# Antibody Fv design against Fe2+ transport system protein A

The target was Fe2+ transport system protein A from Methylacidiphilum.

Target sequence: MTEEKKGRAERKTAISLAEAGIGSIFYVHSIEGSAVECHRLRELGFCEKAEVVKLAHGAMTVCLVCGSKLGLNKGLAKRIFVTSAKKDSAL

Starting Fv, numbered sequentially along each chain: VH: QVQLVQSGAEVKKPGASVKVSCKASGYTFTHYILNWMRQAPGQGLEWMGWIVIRYNDKTYADKFQGRVTFTLDTSISTAYMELSRLRSDDTAVYYCARTGPPEYDGAIAYWGQGTLVTVSS VL: DVVMTQSPLSLPVTLGQPASISCRSSQSLVADNGNSALHWYLQKPGQSPQLLIYLASKRASGVPDRFSGSGSGTDFTLKISRVEAEDVGVYYCMQNLGEPYTFGQGTKLEIK

A model of the two together, with the target as the first chain:
């Protein structure tokens, strides 16, 4: 796969944490922002492949990440991109 | 197939406690939220709370706060609900139920068969 | 708490005829992501509830297409285009926008 084609496939499946539903585990795909902002988000636990569970649809996005419960404003939640587990069933 | 198999019916006296088990199979136990509901005979459904299994994070409906406890044994994919200081109006069928796939946005999709708890003097 | 009000509470229907059930919430069920946090369940006699419709209008896996849901905000409708004998039971709407999650009182559908 070329870099362009791989990038398109990954974007096709990723959604922001603001758009994500509640009730299942998501994985951090990427984060957007300045180098300083991305560093702060990673310090909060939003590293690539980190597990995130969204808990509520409110003015603040409440989520669990790295064992901590956090409230994020909508602006921050829009900058965190996640994917769902595609093969989650144990057969 | 996703399955939730609950423990059998119980008869209790007022003031006692009951512990209902819910054994999961057919999916990765830690990847979803598990809800608990109850239904008094001839009545509607009532949500009691949930547990985010991955993080052992519990939320109890205010009505049950202080009397209900959710616990887990992840080694056997089993969740438990314990209700203490039972009253006659706690007589109900108790259900565990799992959230659906991510696109269901937390809708409760898979239900256990229910456990009848009868509280009588 | 969000109050969910269903009507009718009893719904006798002739086999093969349509049925319609209403659910009203005491506040809007539109989530931040634009979804309607309103779901429909059927509890057949002696069984656990089963999910029929999620997010107001989407059929859960394995649910026949004679079931449809519509509505937004505070007013929601479940329709059955042609009632079959296996559709007998109690129908509940349910919201998961806010805790505690709450159910409507139920609509008992019977064949007359």

All structures and outcomes here were predicted rather than measured, so real binding may differ.

## Heavy-chain CDR3 and light-chain CDR1

If the starting Fv was given heavy-chain Gly106Leu, it was predicted to bind far less strongly, so the starting design remained the current lead. Glycine had made a backbone hydrogen bond with target Ile22. Leucine lost that bond and pressed against target Ile22, Gly23 and Leu55, and the antibody shifted position. Such a close backbone approach probably left little room for a side chain.

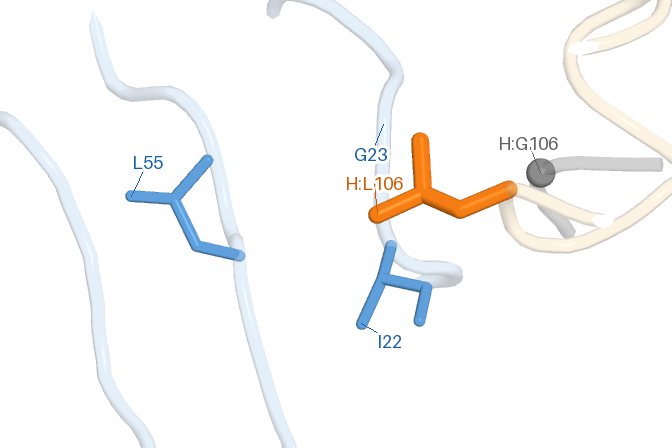
Heavy-chain Gly106Leu, with the old residue in gray, the new one in orange, and target Ile22, Gly23 and Leu55 in blue. Each close-up shows one of several predicted models, with close polar atoms joined by dashes; the text goes by what most predictions agree on, which may be fewer bonds.

Where light-chain Ala31His was made, predicted affinity was about the same, and the substitution was not kept. Both side chains rested against target His57, so the larger ring found no new partner.

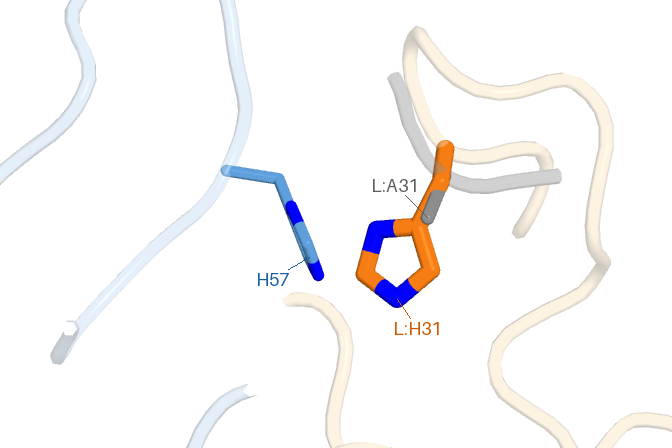
Light-chain Ala31His beside target His57.

## Heavy-chain CDR2 and the light-chain loops

The mutant containing heavy-chain Tyr55Phe and light-chain Asn96Thr bound more tightly in the model and became the current lead. Phenylalanine gave up tyrosine's hydrogen bond to the backbone of target Glu51 but lay against that residue and target Val53, Leu64 and Gly67. A ring without a hydroxyl may suit this largely nonpolar patch. Light-chain position 96 lost a faint contact with target Ile22. Neither substitution was tested alone, so neither could claim the gain.

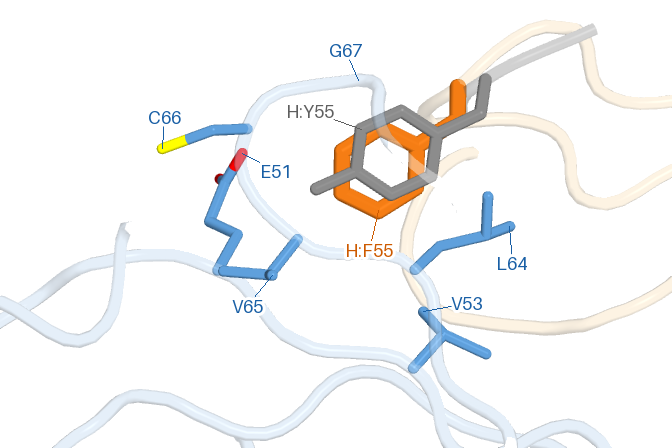
Heavy-chain Tyr55Phe with target Glu51, Val53 and Leu64 through Gly67.

Were the current lead to take on heavy-chain Val52Lys, the expected result would be a large loss of binding. Valine had nestled against target Val53 and Leu64, whereas lysine only grazed target Leu55 and Leu64. The backbone bond between heavy-chain Ile33 and target Gly23 also disappeared. A long, charged side chain was presumably hard to accommodate on this hydrophobic surface.

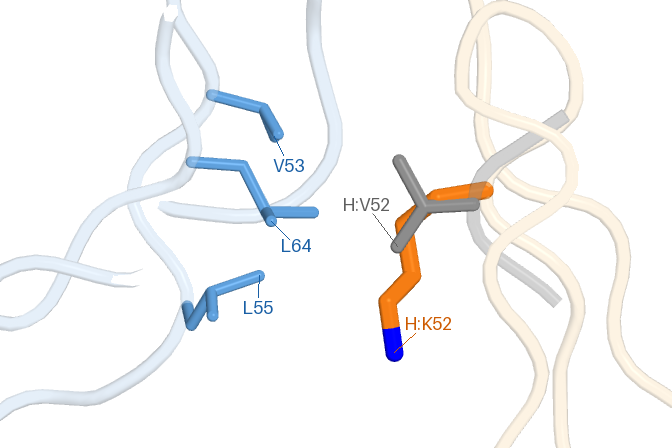
Heavy-chain Val52Lys near target Val53, Leu55 and Leu64.

If light-chain Leu97Phe was introduced, the Fv was predicted to bind about as strongly, and the current lead stayed. Leucine had no stable target contact, and phenylalanine merely brushed target His57, apparently too lightly to matter.

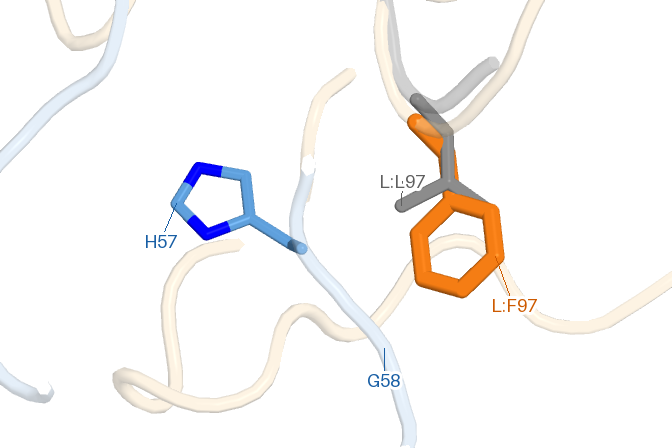
Light-chain Leu97Phe near target His57 and Gly58.

Where heavy-chain Val52Leu and Arg54Lys were made together, computed affinity fell. Leucine kept valine's contact with target Val53 but lost target Leu64. Lysine preserved the salt bridge to target Glu51, though without arginine's close fit against it. Heavy-chain His31 also lost its backbone bond to target Ile25. Both substitutions conserved the chemistry, suggesting that shape mattered here too.

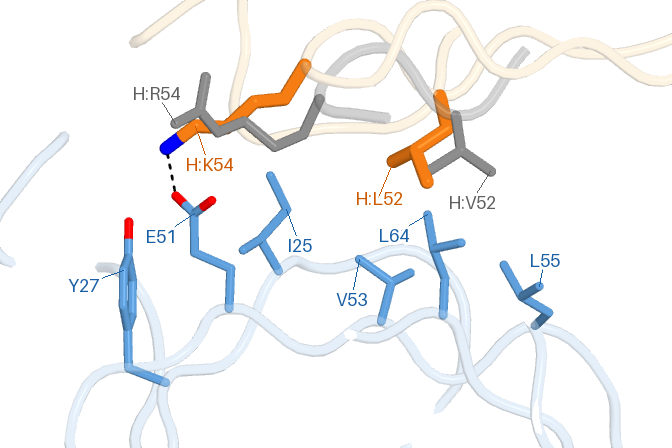
Heavy-chain Val52Leu and Arg54Lys with target Ile25, Glu51, Val53 and Leu64.

The mutant containing light-chain Asp32Glu was predicted to bind more tightly and became the current lead. Aspartate had formed a salt bridge with target Lys54 and hydrogen bonds with target His57 and Thr61. Glutamate instead bonded backbone to backbone with target His57 and reached target Met60 and Lys74. With the charge unchanged, the extra methylene probably allowed a better fit, even without the salt bridge.

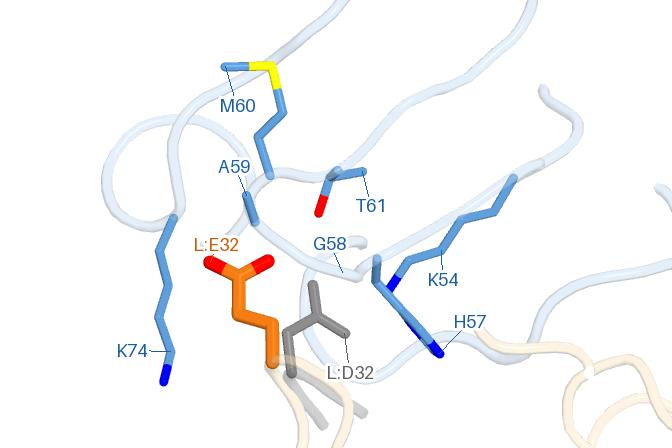
Light-chain Asp32Glu among target Lys54, His57, Met60, Thr61 and Lys74.

Were heavy-chain Ile33His and Phe55Ser added, the predicted result would be much weaker binding. Histidine lost isoleucine's backbone bond to target Gly23 and its contact with target Val53, bonding to the backbone of target Ser24 instead. Serine only skimmed target Leu64, leaving most of the ring's former patch uncovered. Either loss could have been responsible.

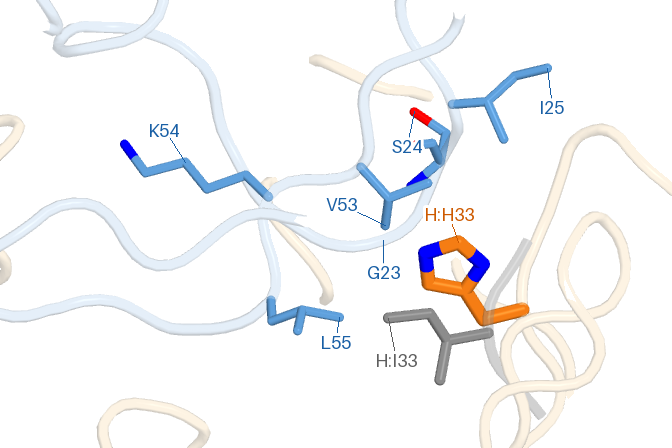
Heavy-chain Ile33His with target Gly23, Ser24 and Val53.

If the current lead received heavy-chain Phe55Ile and Thr59Ile, it was expected to bind far less strongly. Isoleucine at position 55 retained only target Leu64 from the ring's broad footprint, position 59 lost a marginal contact with target Lys69, and the antibody shifted. This suggested that a branched hydrophobic side chain could not replace a flat ring, although the second substitution may have contributed.

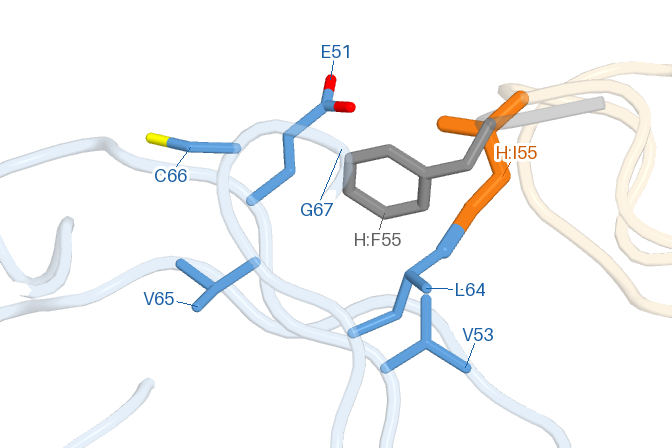
Heavy-chain Phe55Ile with target Glu51, Val53 and Leu64 through Gly67.

Where light-chain Tyr101Ser was made, modelled affinity was essentially preserved, and the current lead was unchanged. This tyrosine had only just reached target Leu55, and serine made no lasting contact. The ring seemed to contribute little.

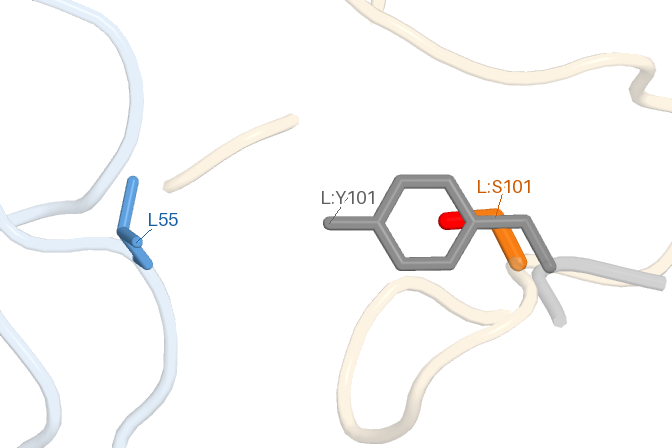
Light-chain Tyr101Ser near target Leu55.

## Across the heavy-chain loops and light-chain CDR1

The mutant containing heavy-chain His31Phe and Gly106Ile bound much more loosely in the model. Both positions kept their backbone bonds, to target Ile25 and Ile22 respectively. Phenylalanine traded its other contact with target Ile25 for target Asp88 and Ser89, while isoleucine pressed on target Ile22. Heavy-chain Ile33 lost its bond to target Gly23 and its contact with target Val53, perhaps because bulk at position 106 disturbed the nearby fit.

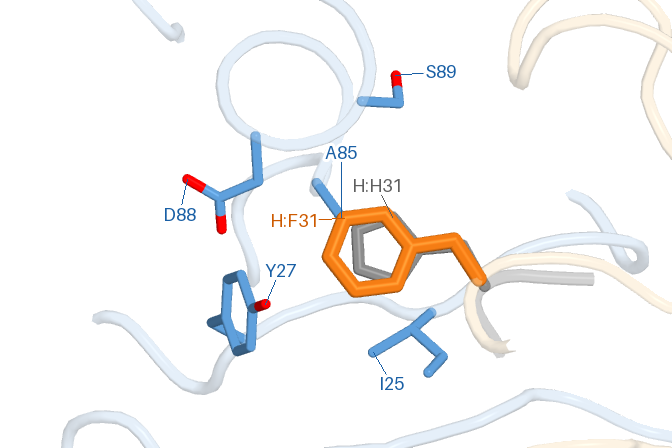
Heavy-chain His31Phe with target Ile25, Ala85, Asp88 and Ser89.

Were the Fv to take on heavy-chain Asp57Thr, little change in binding would be expected, and the substitution was not carried forward. Threonine stayed against target Leu64 but lost aspartate's salt bridge to target Lys69. Surface ion pairs compete with water, which may explain why this one was dispensable.

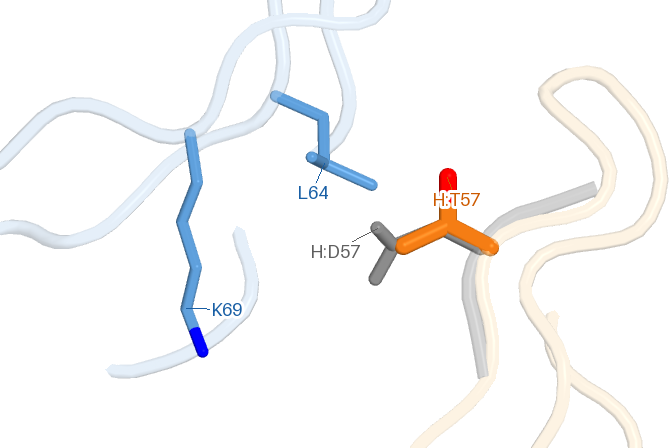
Heavy-chain Asp57Thr beside target Leu64 and Lys69.

If heavy-chain Phe55Leu and Gly106Tyr were combined, the Fv was predicted to bind far less strongly. It could not be placed reliably on the target, so there were no new contacts to interpret. Removing the ring beside target Val53 and crowding target Ile22 were both plausible causes.

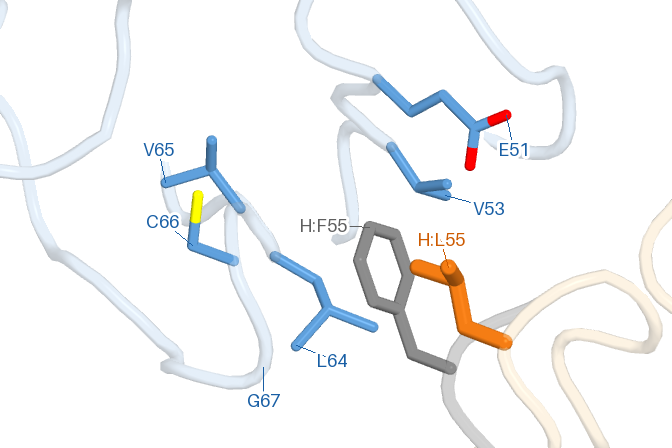
Heavy-chain Phe55Leu with target Glu51, Val53 and Leu64 through Gly67.

Where heavy-chain His31Ile and light-chain Ala31Lys were made, predicted affinity dropped. Isoleucine kept the backbone bond to target Ile25 but lost target Ala85. Lysine lay against target His57 as alanine had, while neighboring light-chain Glu32 lost its backbone bond to that histidine. Either chain could have accounted for the decline.

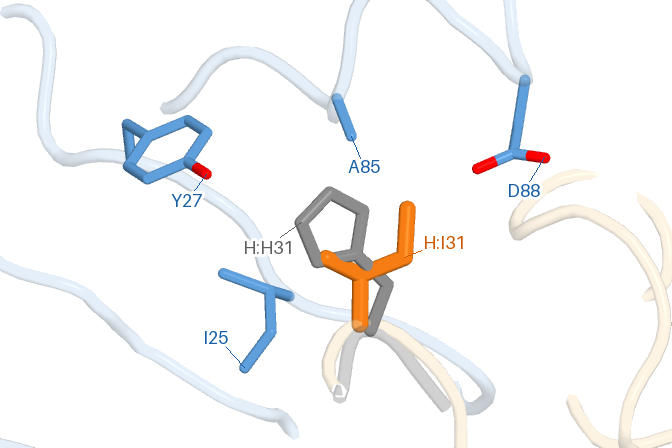
Heavy-chain His31Ile with target Ile25, Tyr27, Ala85 and Asp88.

The mutant containing heavy-chain His31Asn and Thr99Met was computed to bind more tightly and became the current lead. Asparagine preserved the contacts with target Ile25 and exchanged target Ala85 for a hydrogen bond to target Asp88, a natural partner for its amide. Methionine gave up threonine's hydrogen bond to the backbone of target Gly23 but extended its nonpolar contact to target Ile22. Either substitution, or both, may have helped.

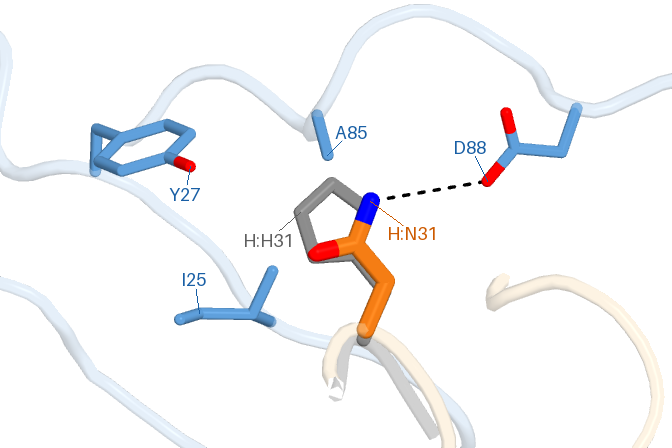
Heavy-chain His31Asn with target Ile25, Tyr27, Ala85 and Asp88.

Were the current lead to take on heavy-chain Ile33Thr and Tyr110Ile, the predicted result would be weaker binding. Threonine kept the backbone bond to target Gly23 and gained further hydrogen bonding there, but no longer reached target Val53. Isoleucine at position 110 lost tyrosine's contact with target Leu91. The polar gain apparently did not repay the hydrophobic losses.

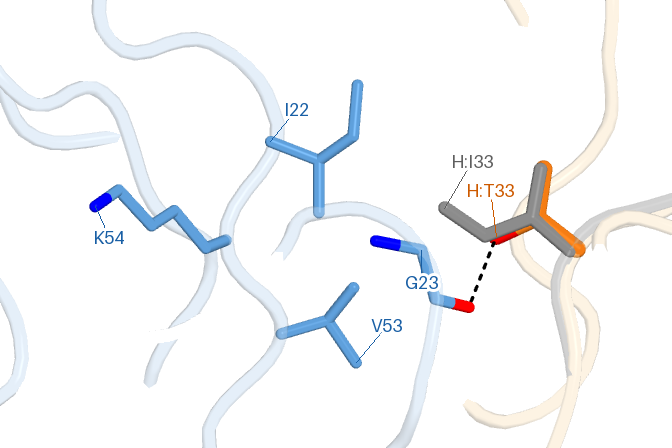
Heavy-chain Ile33Thr with target Ile22, Gly23, Val53 and Lys54.

If heavy-chain Tyr32Leu and Ile33Asp were introduced, the Fv was expected to bind far less strongly. Leucine touched target Leu91 in place of tyrosine's partners, target Ser24 and Asp88. Aspartate held neither target Gly23 nor Val53, and heavy-chain Asn31 lost its backbone bond to target Ile25. A charge at a nonpolar site, the missing ring, or both may have loosened the loop.

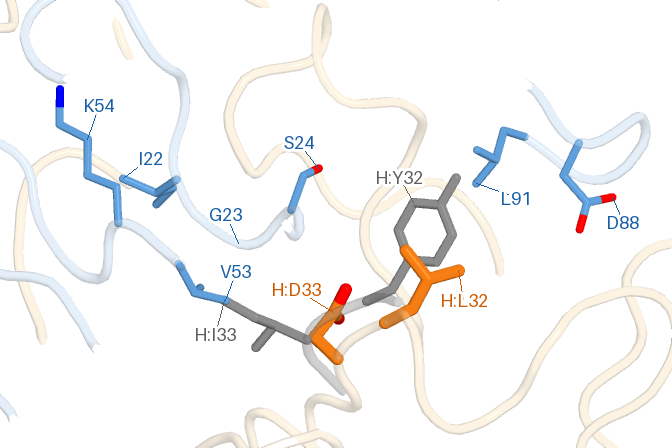
Heavy-chain Tyr32Leu and Ile33Asp with target Gly23, Ser24, Val53, Asp88 and Leu91.

## The whole interface

The best design carried heavy-chain His31Asn, Tyr55Phe and Thr99Met with light-chain Asp32Glu and Asn96Thr. It was predicted to bind far better than the starting Fv, with a confidently modelled interface.

Final Fv: VH: QVQLVQSGAEVKKPGASVKVSCKASGYTFTNYILNWMRQAPGQGLEWMGWIVIRFNDKTYADKFQGRVTFTLDTSISTAYMELSRLRSDDTAVYYCARMGPPEYDGAIAYWGQGTLVTVSS VL: DVVMTQSPLSLPVTLGQPASISCRSSQSLVAENGNSALHWYLQKPGQSPQLLIYLASKRASGVPDRFSGSGSGTDFTLKISRVEAEDVGVYYCMQTLGEPYTFGQGTKLEIK

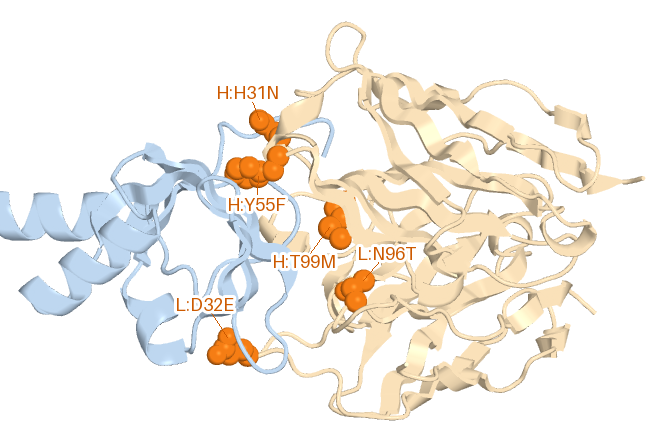
The final complex, with the target in pale blue, the Fv in pale orange and the substituted side chains as orange spheres.

The predictions favored backbone hydrogen bonds from heavy-chain positions 106, 33 and 31 to target Ile22, Gly23 and Ile25, with glycine at 106 and isoleucine at 33. Over target Val53 and Leu64, they favored a compact valine at heavy-chain 52 and an aromatic ring at 55, with heavy-chain Arg54 pairing with target Glu51. They also preferred glutamate at light-chain 32 beside target His57 and, as a pair, polar Asn31 and nonpolar Met99 in the heavy chain. Light-chain 31, 97 and 101 and heavy-chain 57 each tolerated the single substitution tried.

The clearest things to avoid, according to the predictions, were bulk at heavy-chain 106 and lysine at heavy-chain 52. Polar replacements for heavy-chain Ile33 and loss of the ring at heavy-chain 55 were also consistently disfavored, though they were only tested alongside other substitutions.